Q: The target is the methylated-DNA-[protein]-cysteine S-methyltransferase DNA binding domain-containing protein from Bacillaceae.

Its sequence is: MTQDFKQQVIQIVTSIPSGEWISYGDVAVLAGRPRAARAVSSILKREGDALPWHRVVAKGGRISIKEPELRRIQIQKLESEGLVISRSGAIM

The starting minibinder is: NIPKKKTAEELKEIFAELAEKAKGNPFALVYRIAGFLRRNREYIDKELFKKLGLEFLEEHLKELGIPEEEIKAHKNSLEILLQ

Predicted complex (target, then binder):
Amino acid sequence: MTQDFKQQVIQIVTSIPSGEWISYGDVAVLAGRPRAARAVSSILKREGDALPWHRVVAKGGRISIKEPELRRIQIQKLESEGLVISRSGAIM
Amino acid sequence: NIPKKKTAEELKEIFAELAEKAKGNPFALVYRIAGFLRRNREYIDKELFKKLGLEFLEEHLKELGIPEEEIKAHKNSLEILLQ
Repeated sequence: MTQDFKQQVIQIVTSIPSGEWISYGDVAVLAGRPRAARAVSSILKREGDALPWHRVVAKGGRISIKEPELRRIQIQKLESEGLVISRSGAIM
Repeated sequence: NIPKKKTAEELKEIFAELAEKAKGNPFALVYRIAGFLRRNREYIDKELFKKLGLEFLEEHLKELGIPEEEIKAHKNSLEILLQ
């Protein structure tokens, strides 16, 4: 029985170890809907801290969250896991 | 200086290491293979990597007992990610 898209997104994101990251687009491809990166973002927002949502970023490692408090939290979590974020907001 | 390309034997060893880190999770293996290419593109013959990566993925998932239809889906995901 094939899992639905939401459950595949949860499974994929949960599998990303501390200190690593993946793009929204790559999650969408892995979950079987290559064009559904926005749906991935929506699922992560709804699931909140039940998932390591901070490990999912835009293409090229870019931090794309615009809301200042969430952006700061994402960067803080990534840095606590050993990643370095450039001044322009990309994982180095 | 022109970076030396990884050989087929080196790539096979790399795939085995990536599979060990994926701990039997097919999604993790796919994203680790694709991620390796992206981080090491200058050292990799892309066509060789795609061929060997898809072959390794299929063999490894078969040994794990993953159903053939799911293996096909994972291969398709890898093909997309390696474009």

A: All the structures here, and the binding outcomes drawn from them, are computed rather than measured.

Q: What does L81→H, in the binder's fourth helix, do?

A: Computed binding goes down sharply. Leucine rests against the target's D26, V29 and L30, whereas the histidine mutant cannot be placed on the target reliably. A polar ring probably suits this largely hydrophobic patch poorly.

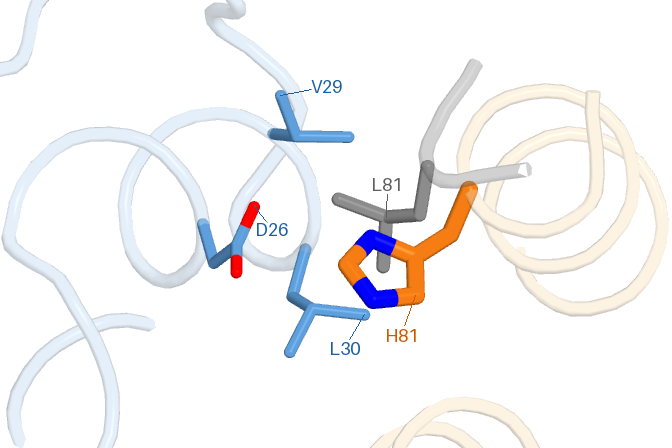
L81→H beside target D26, V29 and L30, with the old side chain gray, the new one orange and target residues blue. Here and below, any dashes link polar atoms that lie close in one sampled model; only those that persist from model to model count as bonds in the text.

Q: And L81→A?

A: It too is predicted to bind far worse, again with no dependable pose. Alanine is nonpolar but short, which suggests that the position needs leucine's bulk as well as its hydrophobicity.

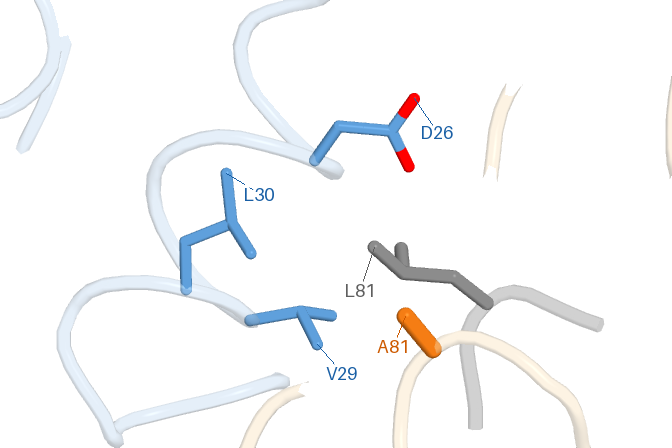
L81→A with target D26, V29 and L30.

Q: What about I80→Q, next door?

A: That edit is predicted to be strongly deleterious. Isoleucine lies against the target's V29, and with glutamine the binding arrangement becomes uncertain. An amide is plausibly a poor partner for valine's methyl groups.

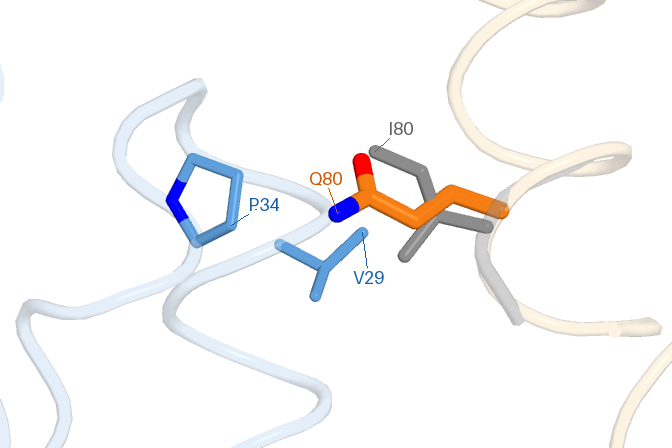
I80→Q near target V29 and P34.

Q: How does I80→W fare?

A: This mutant is predicted to bind worse. Tryptophan still touches the target's V29 and also reaches P34, so the contacts alone don't explain the loss. Its broad ring may fit less comfortably than isoleucine.

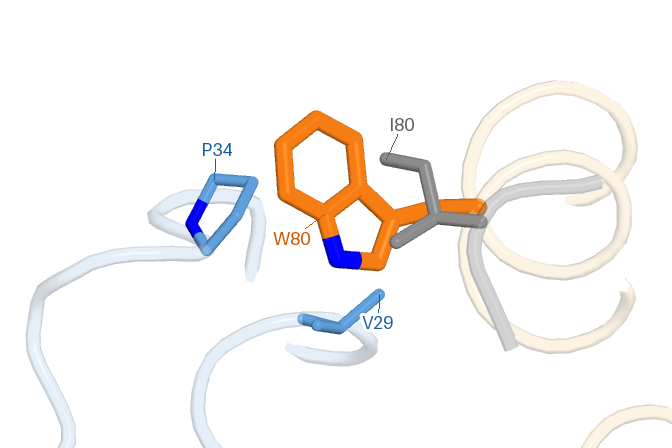
I80→W alongside target V29 and P34.

Q: What happens with N25→S, in the loop before the binder's second helix?

A: Computed binding goes down. Both asparagine and serine only graze the target's S15, leaving no clear structural reason.

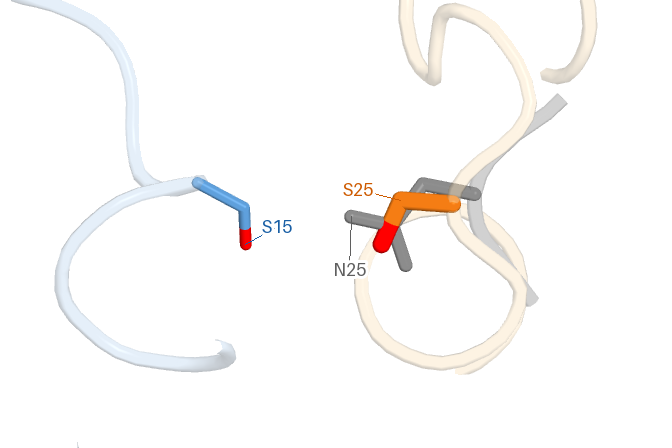
N25→S next to target S15.

Q: And V30→Q, within the second helix?

A: It is predicted to boost binding, and this mutant becomes the working design. Both side chains meet the target's L30. Glutamine gains no new partner, but its longer, more flexible chain may settle against that leucine more easily.

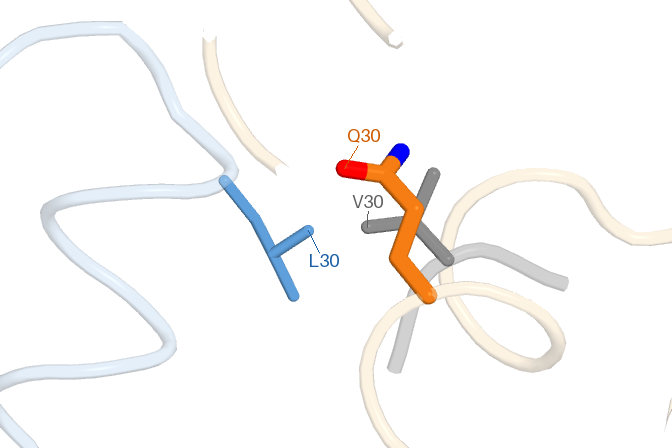
V30→Q with target L30.

Q: What does R32→K do on the same helix?

A: The mutant is predicted to bind far worse than the working design. Lysine keeps the salt bridge that arginine makes with the target's E20, so the contacts leave the drop unexplained. Conserving charge is evidently not enough in this setting.

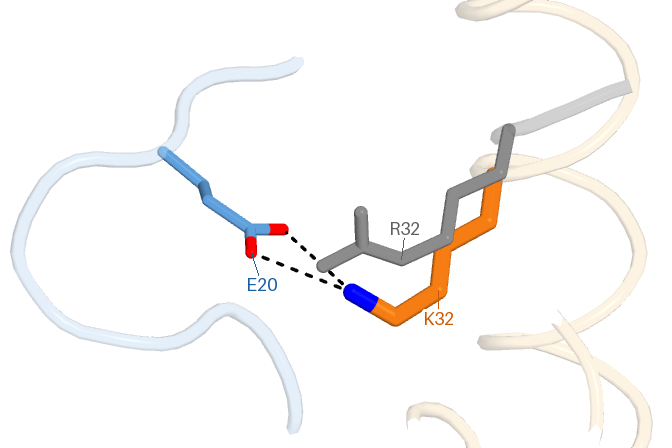
R32→K beside target E20.

Q: How about F27→H, also in the second helix?

A: It is predicted to diminish binding. Phenylalanine nestles against the target's Q11, I12 and L30. Histidine keeps the latter two and hydrogen-bonds to the target's Q8, but that bond apparently cannot make up for a less hydrophobic ring.

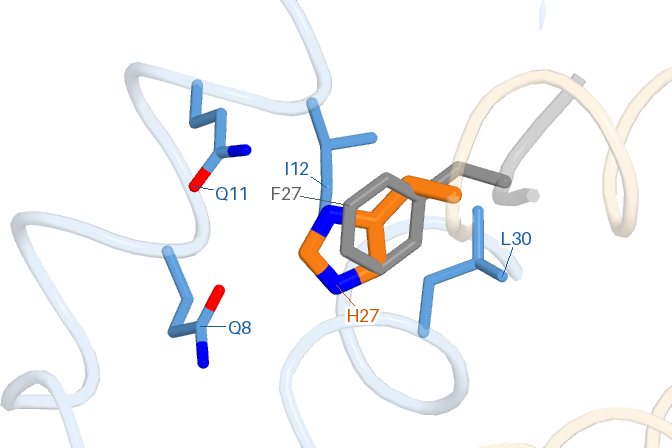
F27→H among target Q8, Q11, I12 and L30.

Q: What comes of E17→I, in the binder's first helix?

A: Computed binding falls. Neither residue makes lasting contact with the target, so any cause is presumably indirect.

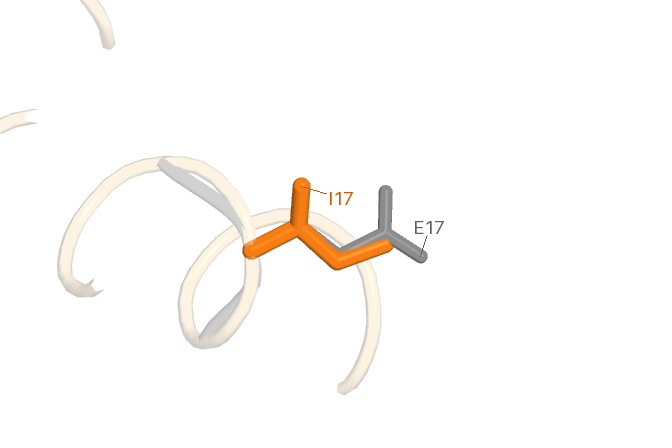
E17→I, with the old binder laid onto the new pose and no target residue near enough to draw.

Q: And S77→A, in the fourth helix?

A: This edit is predicted to be deleterious. Serine hydrogen-bonds to the backbone of the target's V29 and touches both V29 and L30. Alanine retains only the packing against V29, so the missing hydroxyl is the likely cost.

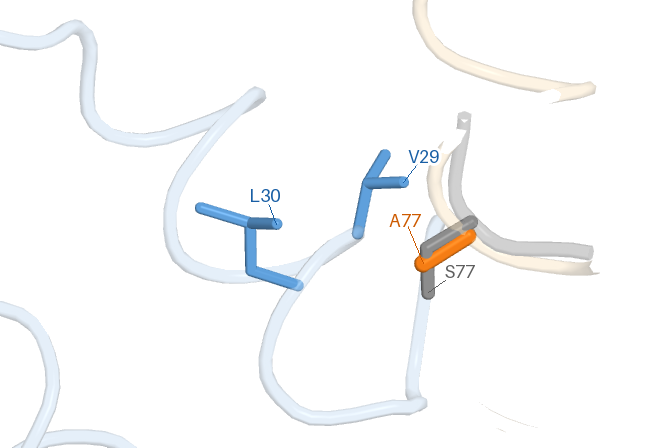
S77→A near target V29 and L30.

Q: Back in the second helix, what does F27→V do?

A: Computed binding drops steeply. Valine reaches the target's I12 and L30 but not Q11. Elsewhere, the binder's R38 trades its salt bridge with target D26 for contact with target W21, and the binder's S77 loses its hydrogen bond. A side chain this small may let the whole interface shift.

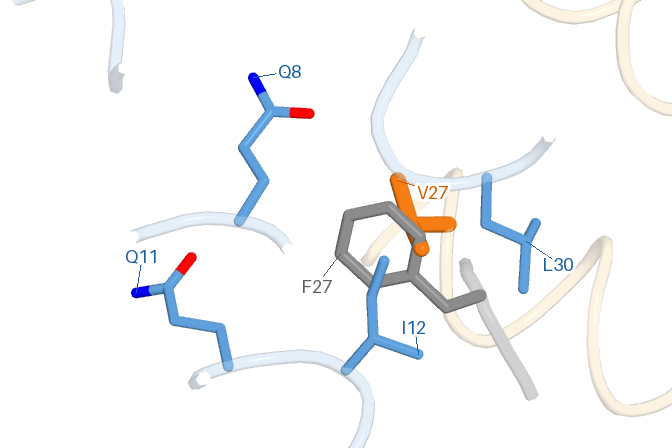
F27→V with target Q8, Q11, I12 and L30.

Q: What about Y31→I, one turn along?

A: It is predicted to bind far better, and the edit joins V30→Q in the working design. Tyrosine hydrogen-bonds to the target's E20 and touches I22, while isoleucine sits among the target's I16, I22 and L30. A compact aliphatic group seems to match that hydrophobic cluster better.

The surroundings change too. The binder's R32 and R38 give up their salt bridges to target E20 and D26, with R32 now leaning on target P17 and R38 hydrogen-bonding to the backbone of target W21. The binder's N25 gains a hydrogen bond to target S15.

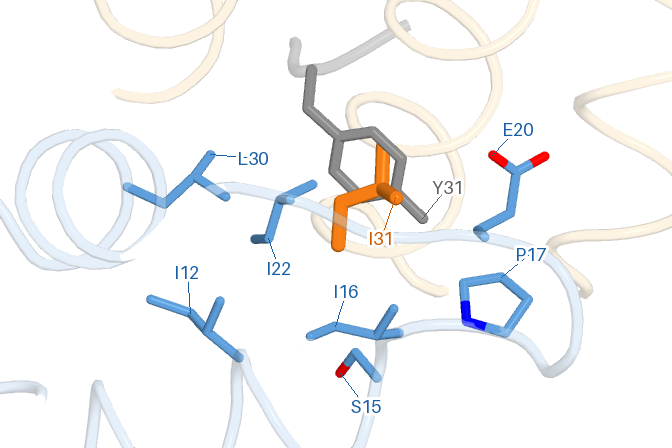
Y31→I amid target residues including I16, E20, I22 and L30.

Q: How does F27→Y compare with that design?

A: It is predicted to be neutral, so phenylalanine stays. Tyrosine covers the same target residues, Q11, I12 and L30, and its hydroxyl appears to be tolerated without adding anything.

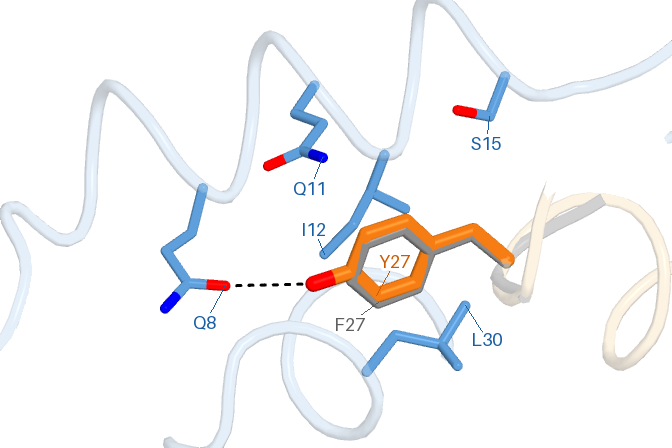
F27→Y among target Q8, Q11, I12, S15 and L30.

Q: And F27→L?

A: Computed binding is about level, and the edit is not kept. On the target, leucine holds on to I12 and exchanges Q11 and L30 for S15. The binder's Q30, I31 and S77 also lose touch with target L30, while its I80 picks that residue up and its I31 reaches target P17 and E20. A sizeable hydrophobic side chain seems to suffice here without being aromatic.

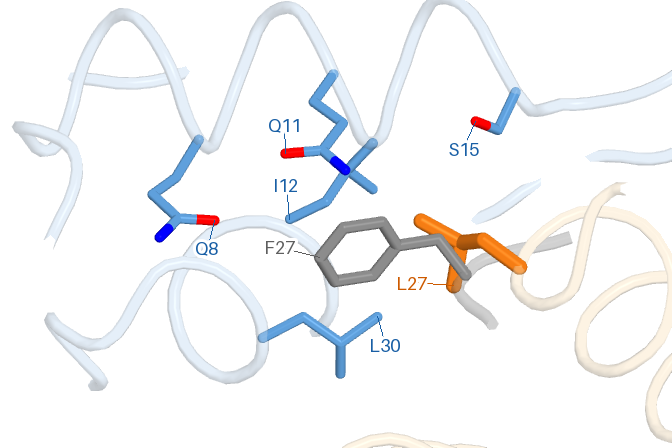
F27→L with target Q8, Q11, I12, S15 and L30.

Q: What does A34→K, further along the second helix, do?

A: This edit is predicted to be beneficial and is carried into the working design. Alanine has no stable contact with the target, whereas lysine lies against the target's D26 and forms a salt bridge with it. Its length and positive charge probably help by engaging a carboxylate that the binder's R38 no longer pairs with.

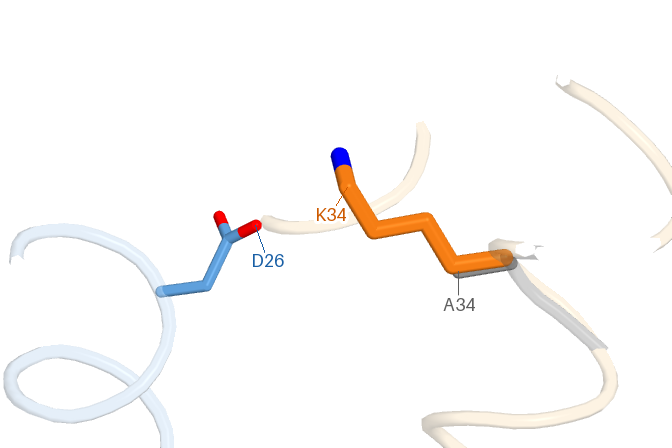
A34→K beside target D26.

Q: What about Q30→M?

A: Predicted binding hardly moves, so glutamine remains. Methionine contacts the target's L30 as glutamine does, which suggests that length and flexibility matter more here than the amide.

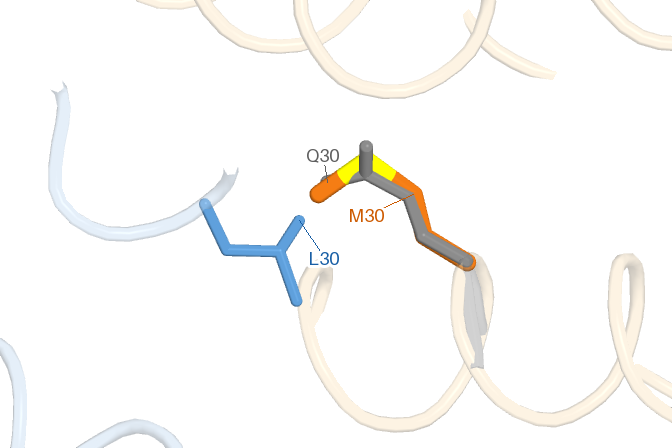
Q30→M next to target L30.

Q: How does F27→Y fare with the binder's K34 in place?

A: It is again predicted to be neutral and is not adopted. Either ring lies against the target's Q11, I12 and L30.

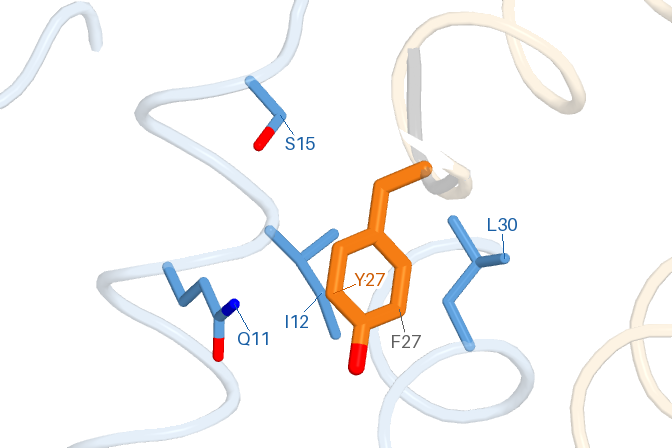
F27→Y alongside target Q11, I12, S15 and L30.

Q: And R32→I?

A: Computed binding stays about the same, and arginine is retained. Both residues rest on the target's P17, so the charge seems dispensable now that this position has no salt bridge. The binder's S77 also swaps its hydrogen bond to target V29 for simple packing, so that bond may not be essential in every setting.

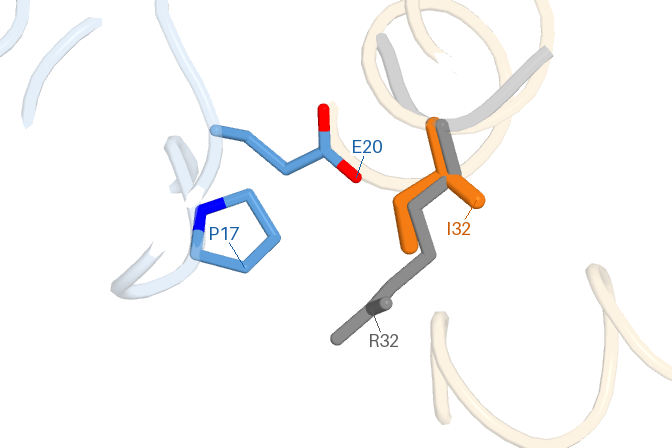
R32→I near target P17 and E20.

Q: What happens with S77→I?

A: The mutant is predicted to bind worse. Isoleucine still touches the target's L30 but its side chain cannot hydrogen-bond to the backbone of target V29, and the binder's Q30 loses contact with target L30. Together with the alanine mutant, this points to a site suited to a small polar residue.

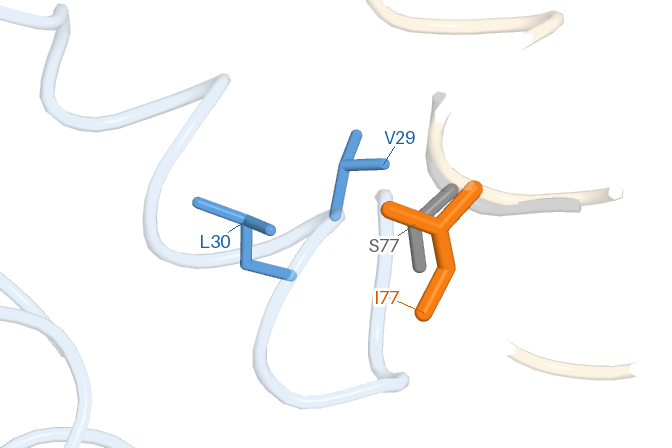
S77→I with target V29 and L30.

Q: Which design ranks highest overall?

A: The one carrying V30→Q, Y31→I and A34→K. It is predicted to bind far better than the start, with a confidently modelled interface.

Its sequence is: NIPKKKTAEELKEIFAELAEKAKGNPFALQIRIKGFLRRNREYIDKELFKKLGLEFLEEHLKELGIPEEEIKAHKNSLEILLQ

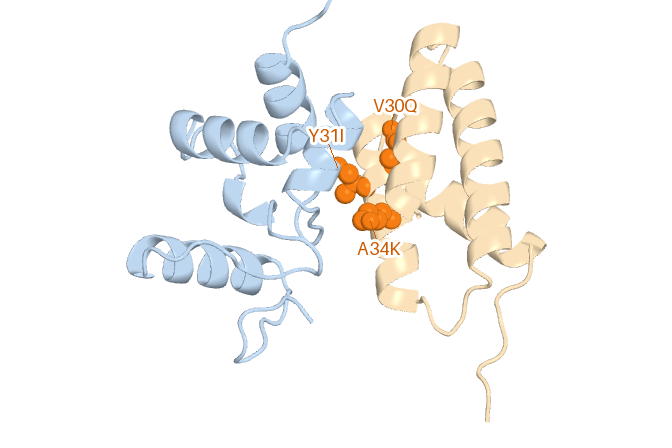
The whole final complex, with the target pale blue, the binder pale orange and the side chains that differ from the start as orange spheres.

Q: What does this target want from a binder?

A: The predictions favor hydrophobic packing around the target's L30, supplied by the binder's second and fourth helices. On the second helix, that means isoleucine at 31 against target I16, I22 and L30, phenylalanine, tyrosine or leucine at 27 against target I12, and a long, flexible residue such as glutamine or methionine at 30. On the fourth, they favor I80 and L81 over target V29, with serine at 77 to reach its backbone.

Around that core, they favor lysine at 34 to pair with target D26. The modelled rim also has the binder's N25 hydrogen-bonded to target S15, its R32 on target P17, its R38 on target W21 and its R39 paired with target E20, though the last two binder positions are never varied.

The predictions argue against histidine or valine at 27, small or polar replacements at 81, polar or oversized ones at 80, and nonpolar ones at 77. They also disfavor serine at 25, isoleucine at 17 and, at least while that position pairs with target E20, lysine at 32.